Side-chain changes in a minibinder against a Chitinophagaceae DNA-binding protein

The binder covered a surface of β-strands and adjoining loops on its target, a DNA-binding protein from Chitinophagaceae. The strands presented aromatic and aliphatic side chains among polar ones, and the loops carried several lysines. The binder was a 70-residue design with three helices. All structures and binding effects described here were computed, and none was measured.

Target sequence: MCKFITVALAAMITSFSVSAQTKITPDEAAKHIGDSVIVCGKIFGGRYFDKGENKITLLNMGAAYPQSPLTIVIEEAGRKNFTLKPEEFYTDKEVCISGVIKEFKGKPQIIVAKEADIVVKK

Starting binder sequence: NEVIDAVRQLFDTFFFAASNGGESREAIERRAEDILERAREMLEEDGVEDSEEAREAIREFREQLREFLA

Predicted structure:
Amino acid sequence: MCKFITVALAAMITSFSVSAQTKITPDEAAKHIGDSVIVCGKIFGGRYFDKGENKITLLNMGAAYPQSPLTIVIEEAGRKNFTLKPEEFYTDKEVCISGVIKEFKGKPQIIVAKEADIVVKK
Amino acid sequence: NEVIDAVRQLFDTFFFAASNGGESREAIERRAEDILERAREMLEEDGVEDSEEAREAIREFREQLREFLA
Repeated sequence: MCKFITVALAAMITSFSVSAQTKITPDEAAKHIGDSVIVCGKIFGGRYFDKGENKITLLNMGAAYPQSPLTIVIEEAGRKNFTLKPEEFYTDKEVCISGVIKEFKGKPQIIVAKEADIVVKK
Repeated sequence: NEVIDAVRQLFDTFFFAASNGGESREAIERRAEDILERAREMLEEDGVEDSEEAREAIREFREQLREFLA
């Protein structure tokens, strides 16, 4: 009785570890709307909109705005999970970002909630 | 102009967030008023609020907002 239960639990645990996210470049983001991905590329700049009620942090990945193929969005609640200023620290760095690609009117974006979701390469 | 590009990016992000749902029409309208006030302040600080490009950016936002709420 107990031996069968133990084997079943072990098999379920190993099944959970199989998933891997697709690695893409920022230029490929528009092909992956709705997908959970790892996107790697350079951050070309960013801005913290810090006045008023609608605070938000943006990073431009792959190129500068308005040519940027992917925008990284850090909502104010998520910015509190960063120990650094993302728009200053990540500019000109090569990074990998994990997340789900969303879009509005053909402009791909990823919402990032914490520092751990952005990994600096090198 | 760099500040006008920043204002346009702020507008784009507003609609992205609003398109994700969960907000009432009234809440979206209130946030839009704040975004417009923010944008005007940014343009005034840089001294470009009277430029045709800046006025066009504001007109485009208002038009997109009407379409979004329609």

Each mutant was made from the best design so far, termed the reference, and compared with it. The starting design was the first reference, and changes were carried forward only where stated.

(1) Phe16Asn/Arg38Lys changed two binder helices. Phe16, in helix 1, had rested against target Lys102, Glu103, Phe104, Gln109 and Ile111, and Arg38, in helix 2, against target Lys51 and Gly52. The mutant was predicted to underperform the reference by a wide margin. It could not be placed reliably on the target, so its contacts were unknown. A small amide would probably fill the ring's site poorly, although the lysine may also have contributed.

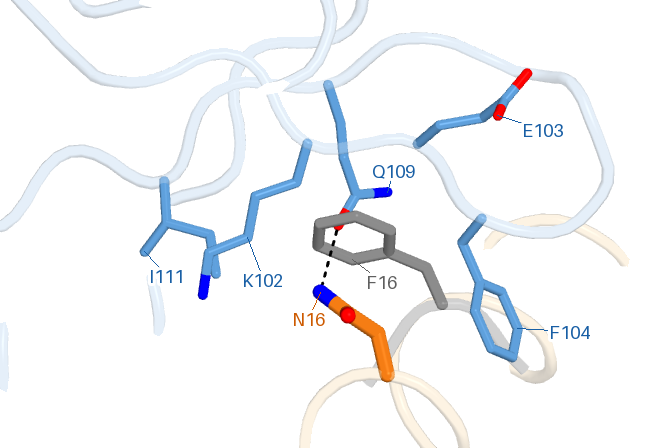
Phe16Asn beside target Lys102, Glu103, Phe104, Gln109 and Ile111, with the old side chain gray, the new one orange and target residues blue. The close-ups each come from a single predicted structure, whose polar contacts are dashed; the text goes by what most predictions agree on, which may be fewer bonds.

(2) Asp34Tyr/Arg38Lys was confined to helix 2. Asp34 had hydrogen-bonded to target Asn54 and to the backbone of Glu53 and Asn54, while Arg38 lay against the same loop. The modelled complex was far less stable, and its geometry was uncertain. A carboxylate is well suited to accepting backbone hydrogen bonds, a role that bulky tyrosine probably could not take over.

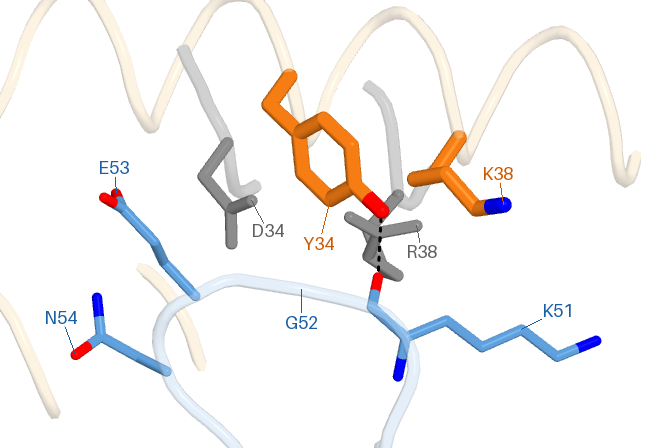
Asp34Tyr/Arg38Lys with target Lys51, Gly52, Glu53 and Asn54.

(3) Phe16Tyr/Asp34Glu added a hydroxyl to the ring beside target Phe104 and Ile111 and lengthened the acid bonded to target Asn54. Predicted binding was severely impaired, and no dependable arrangement of the chains emerged. Both changes were conservative, which suggested that at least one site had little tolerance for extra length.

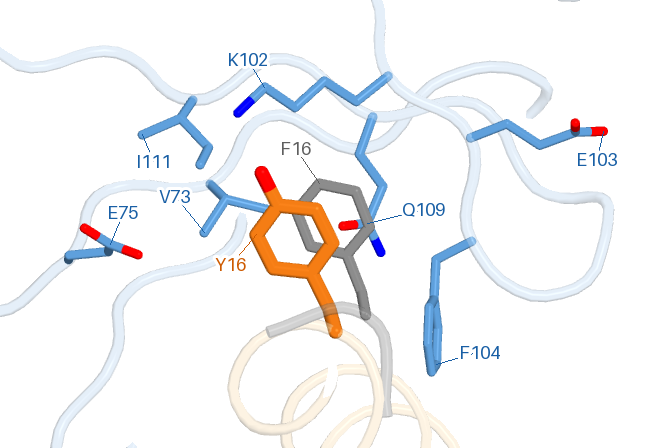
Phe16Tyr with target Val73, Glu75, Lys102, Glu103, Phe104, Gln109 and Ile111.

(4) Phe16Ala/Phe68Val removed two rings that had touched target Phe104, one from helix 1 and one from helix 3. The binder was predicted to underperform the reference. Its position on the target was unresolved. Loss of nonpolar surface was a plausible cause, but the contacts did not explain why the penalty was milder than for the preceding Phe16 mutants.

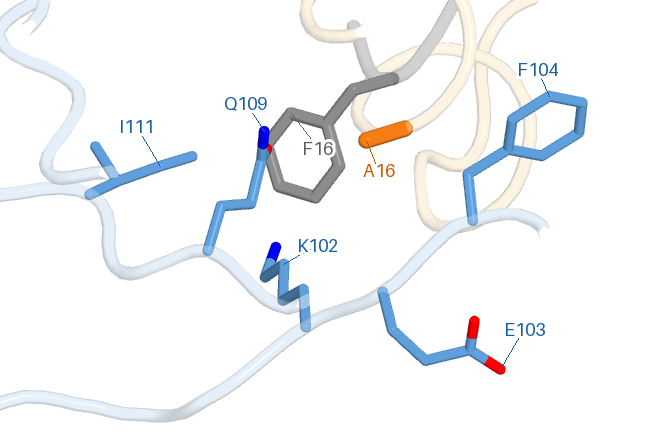
Phe16Ala with target Lys102, Glu103, Phe104, Gln109 and Ile111.

(5) Gln9Glu/Phe15Tyr altered helix 1. Gln9 had lain against target Leu58 and Tyr65 and hydrogen-bonded to Asn60, and Phe15 had touched target Phe104. The computed complex was much less stable, with no well-defined binding mode. Glutamate keeps the shape of glutamine but cannot donate a hydrogen bond, and its charge may have been costly beside leucine. The effect of the tyrosine could not be separated.

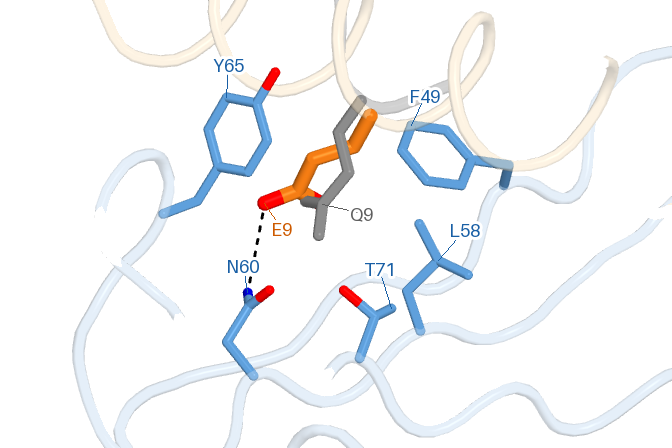
Gln9Glu with target Phe49, Leu58, Asn60, Tyr65 and Thr71.

(6) Gln9Asn/Glu67Tyr shortened the amide bonded to target Asn60 and replaced a helix 3 residue that had only grazed target Lys105. Binding was predicted to be greatly impaired, and the model gave no trustworthy contacts. Because Glu67 was peripheral, the likelier explanation was that asparagine fell short of its partner.

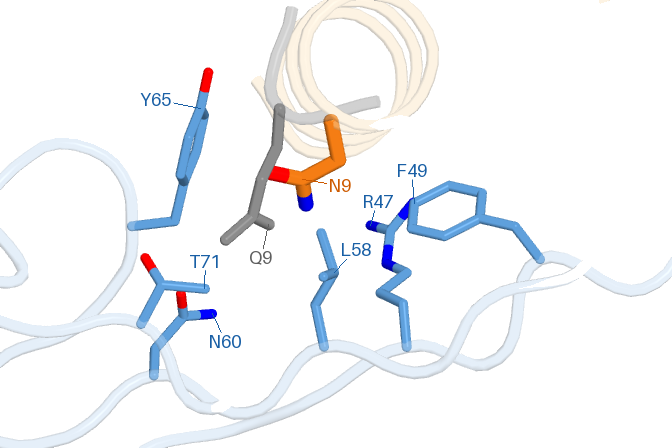
Gln9Asn with target Arg47, Phe49, Leu58, Asn60, Tyr65 and Thr71.

(7) Phe16Asp/Arg38Lys put an acid in place of the ring that met target Phe104 and Ile111, and again changed the arginine at target Lys51 and Gly52. In the prediction, the mutant fell far short of the reference and had no reliable placement. Target Lys102 offered an opposite charge nearby, but this presumably could not repay the lost packing and the dehydration of a carboxylate.

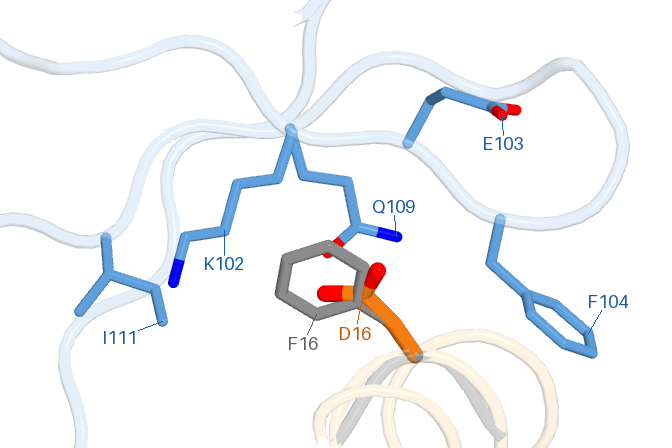
Phe16Asp, laid onto the earlier design's pose, with target Lys102, Glu103, Phe104, Gln109 and Ile111.

(8) Ile35Thr/Phe68Lys made two nonpolar positions polar. Ile35, in helix 2, had contacted target Asn54, and Phe68 had contacted target Phe104. The complex was predicted to be far less stable, and its arrangement remained in doubt. The changes may have weakened these contacts or the packing between the binder's own helices.

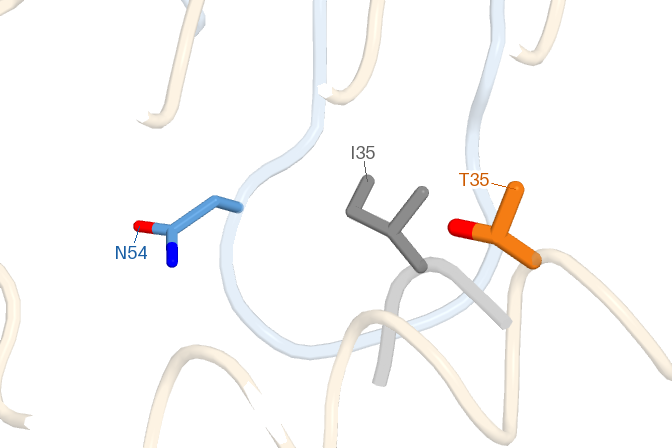
Ile35Thr with target Asn54.

(9) Phe16Leu/Ile35Val trimmed the side chains that met target Phe104 and Ile111 at one site and target Asn54 at the other. Modelled binding was strongly impaired, without a credible docked structure. Both replacements were hydrophobic, so size or shape probably mattered at one or both positions.

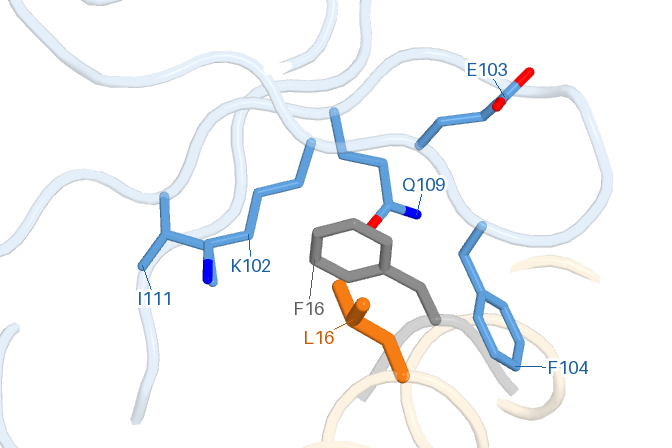
Phe16Leu with target Lys102, Glu103, Phe104, Gln109 and Ile111.

(10) Gln9Asn/Phe15Tyr combined two earlier changes, at the residues touching target Asn60 and Phe104, respectively. The binder was expected to underperform the reference substantially, and it could not be positioned with confidence. Each change had now fared poorly with two different partners, but neither had been tested alone.

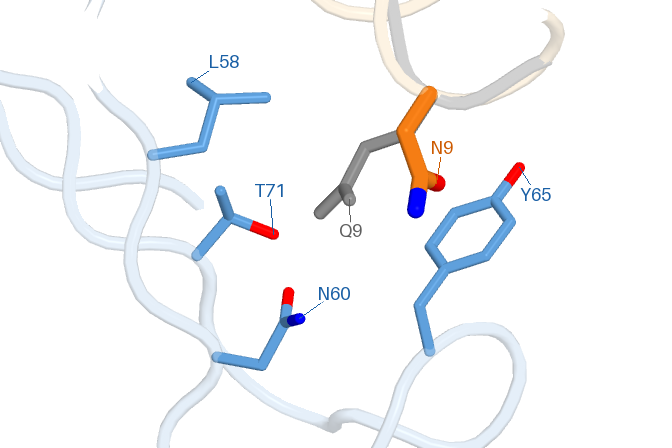
Gln9Asn, laid onto the earlier design's pose, with target Leu58, Asn60, Tyr65 and Thr71.

(11) Gln9His/Asp34His replaced the hydrogen-bonding partners of target Asn60 and of the target's Glu53–Asn54 loop segment. The computed stability of the complex dropped sharply, and no contacts could be assigned. Histidine can form hydrogen bonds, but its rigid ring probably could not reproduce the geometry of the amide or the acid.

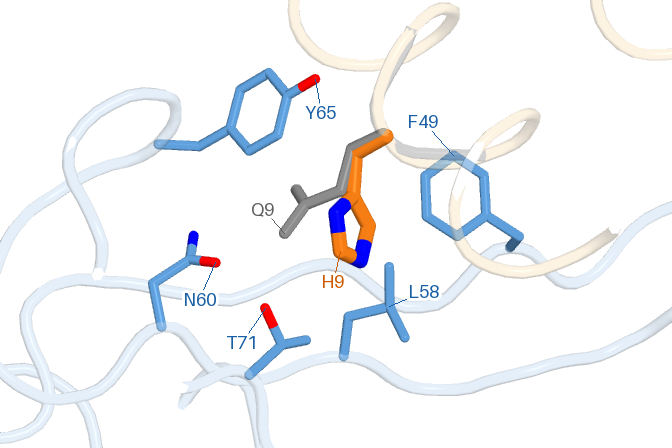
Gln9His, laid onto the earlier design's pose, with target Phe49, Leu58, Asn60, Tyr65 and Thr71.

(12) Leu10Ala/Phe16Glu changed two helix 1 residues. Leu10 had leaned on target Phe49, and Phe16 on the patch around target Phe104 and Ile111. Predicted binding was heavily impaired, and the binding mode was indeterminate. The mutant gave up nonpolar bulk at two separate sites, and the longer acid seemed no better a substitute for the ring than aspartate.

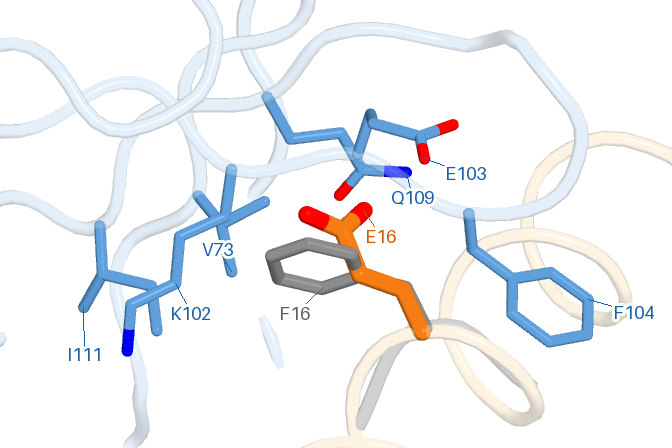
Phe16Glu, laid onto the earlier design's pose, with target Val73, Lys102, Glu103, Phe104, Gln109 and Ile111.

(13) Ala17Leu/Arg31Lys involved a helix 1 alanine with no persistent target contact and a helix 2 arginine that had touched and hydrogen-bonded to target Asn54. The mutant was predicted to outperform the reference by a wide margin and became the new reference. Leu17 reached target Ile56, Val73, Glu75 and Ile111, and binder Phe16 gained contact with target Val73. Lys31 still touched target Asn54 but made no hydrogen bond, and binder Ile35 largely lost contact with that residue. Leucine probably covered hydrophobic strand surface beyond the reach of alanine, although the two changes were not tested separately.

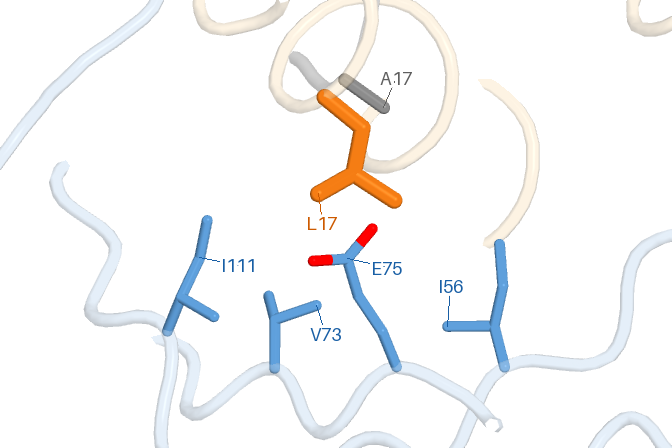
Ala17Leu with target Ile56, Val73, Glu75 and Ile111.

(14) Gln9Leu/Ser19Asn replaced the glutamine at target Leu58, Asn60 and Tyr65 and a helix 1 serine touching target Phe104. The modelled complex was less stable. Leu9 kept the contacts with target Leu58 and Tyr65 but lost the hydrogen bond to Asn60, while Asn19 still touched target Phe104. Together with the other position 9 mutants, this suggested a need for both the reach and the amide of glutamine.

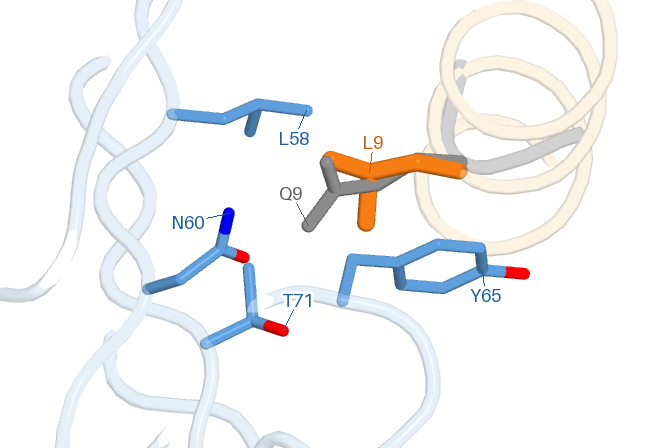
Gln9Leu with target Leu58, Asn60, Tyr65 and Thr71.

(15) Phe16Tyr/Met42Gln added polarity to two side chains. Phe16 had touched target Val73, Lys102, Glu103, Phe104, Gln109 and Ile111, and Met42, in helix 2, had rested on target Phe49. Binding was predicted to be severely impaired. Tyr16 lost target Glu103 and Phe104, and Gln42 left target Phe49 and only brushed Arg47. Reduced packing against both target phenylalanines was a likely cause.

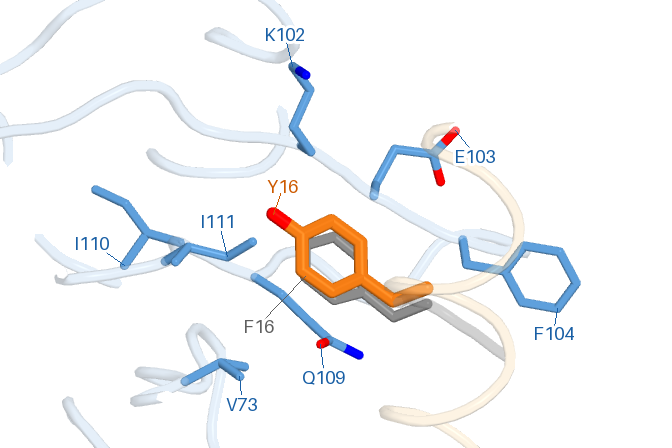
Phe16Tyr with target Val73, Lys102, Glu103, Phe104, Gln109, Ile110 and Ile111.

(16) Ala6Leu/Phe16Leu enlarged a helix 1 alanine lying against target Arg47 and Phe49 and replaced the ring that reached target Val73, Phe104 and Ile111. The binder was computed to perform far below the reference. Leu6 retained only target Arg47, and Leu16 only target Lys102, Glu103 and Gln109. Binder Arg8 and Ser19 lost their contacts with target Tyr65 and Phe104, respectively, and binder Asp12 lost its hydrogen bond to target Tyr65. Losses along so much of helix 1 suggested that it had shifted, perhaps through crowding at position 6 or underfilling at position 16.

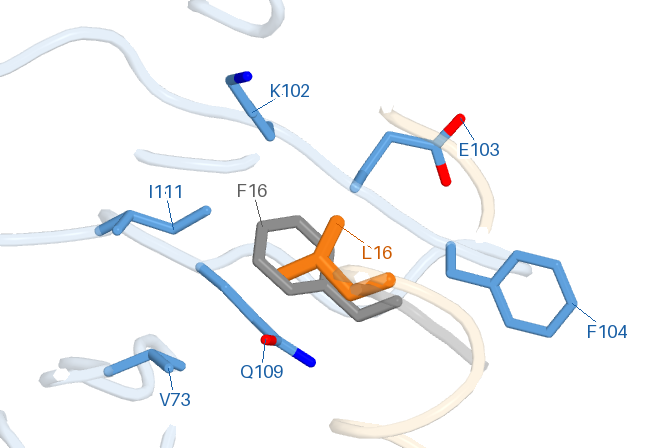
Phe16Leu with target Val73, Lys102, Glu103, Phe104, Gln109 and Ile111.

(17) Ile35Tyr/Arg38Met altered successive turns of helix 2. Ile35 had been in marginal contact with target Asn54, and Arg38 had lain against target Lys51 and Gly52. The complex was predicted to be more stable, and this mutant became the reference. Tyr35 sat against target Asn54, and Met38 against target Phe49 and Lys51. Binder Gln9 and Thr13 gained hydrogen bonds to target Thr71 and Gln109, respectively, and binder Asp34 gained contact with target Gly52. Binder Phe16 lost target Val73, and Leu17 lost target Ile56 and Glu75. Methionine may have helped by covering a ring and removing a positive charge beside lysine, and tyrosine by reaching farther than isoleucine, but their shares were unresolved.

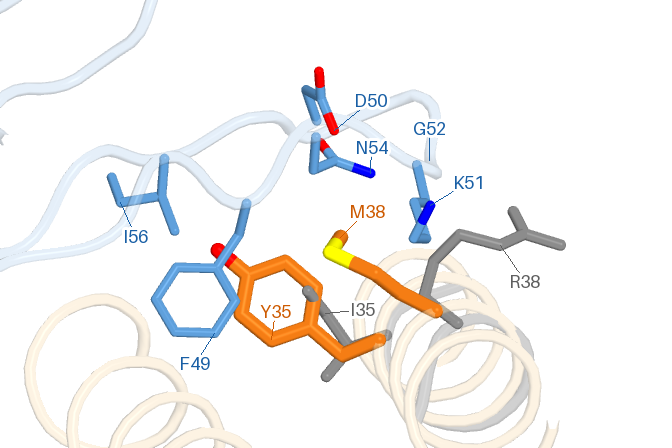
Ile35Tyr/Arg38Met with target Phe49, Asp50, Lys51, Gly52, Asn54 and Ile56.

(18) Arg8Ala/Asp12Glu changed two helix 1 residues. Arg8 had touched target Tyr65, and Asp12 had formed a hydrogen bond with that tyrosine and a salt bridge with target Lys107. Predicted binding was essentially preserved, and the reference was retained. Ala8 still touched target Tyr65, and Glu12 kept both polar interactions while also lying against the tyrosine. Binder Thr13 lost its hydrogen bond to target Gln109, and Met42 a contact with target Lys51. The site apparently accommodated either acid and did not depend on the arginine.

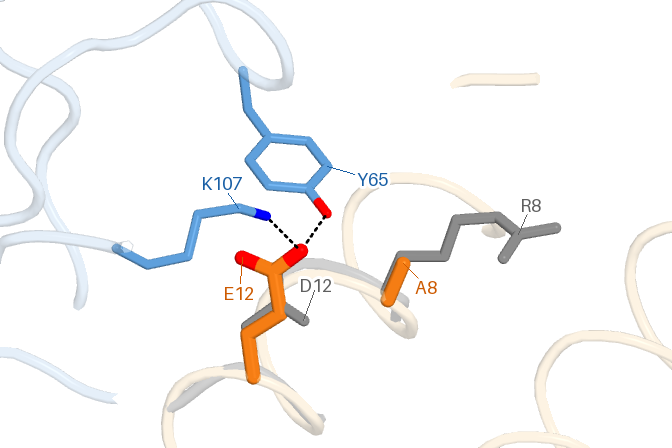
Arg8Ala/Asp12Glu with target Tyr65 and Lys107.

(19) Ala32Gly/Ala39Gly removed two helix 2 methyl groups, neither in lasting contact with the target. The mutant was predicted to roughly match the reference and was not carried forward. Neither glycine engaged the target, and the hydrogen bond from binder Thr13 to target Gln109 was lost. Glycine generally destabilizes helices, but no clear penalty appeared at these positions outside the interface.

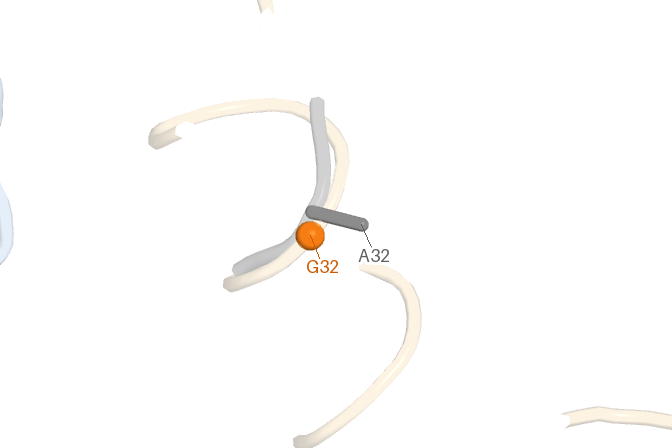
Ala32Gly, with no target residue close enough to be drawn.

The best design overall was mutant 17, which carried Ala17Leu/Arg31Lys/Ile35Tyr/Arg38Met. It was predicted to bind far better than the starting design, and its interface was modelled with confidence.

Final binder sequence: NEVIDAVRQLFDTFFFLASNGGESREAIERKAEDYLEMAREMLEEDGVEDSEEAREAIREFREQLREFLA

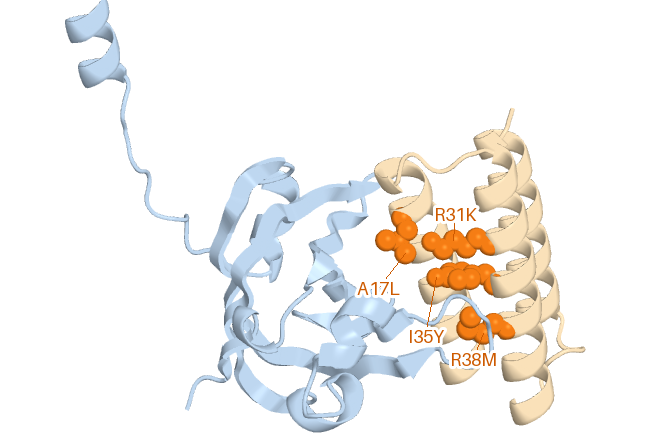
The whole final complex, with the target pale blue, the binder pale orange and the side chains that differ from the start shown as orange spheres.

Because changes were always paired, preferences at single positions remained inferences. On helix 1, the predictions favored phenylalanine at position 16, against the target patch around Lys102, Gln109 and Ile111, and glutamine at position 9, bonded to target Asn60 and Thr71. Every mutant that replaced either fared worse. They also favored keeping a small residue at 6 and leucine at 10 against target Phe49, phenylalanine at 15 against target Phe104, and either acid at 12 for target Tyr65 and Lys107. Leucine at 17, with lysine at 31, accompanied the largest gain, although the leucine was not among the final model's steady contacts.

On helix 2, the predictions favored aspartate at 34 for the backbone of target Glu53 and Asn54, tyrosine at 35 against target Asn54, and methionines at 38 and 42 over target Phe49 and Lys51. On helix 3, they favored retaining Phe68 beside target Phe104. They argued against shrinking or adding polarity to the side chains that covered the target's two phenylalanines, and against even conservative changes at binder positions 9, 16 and 34.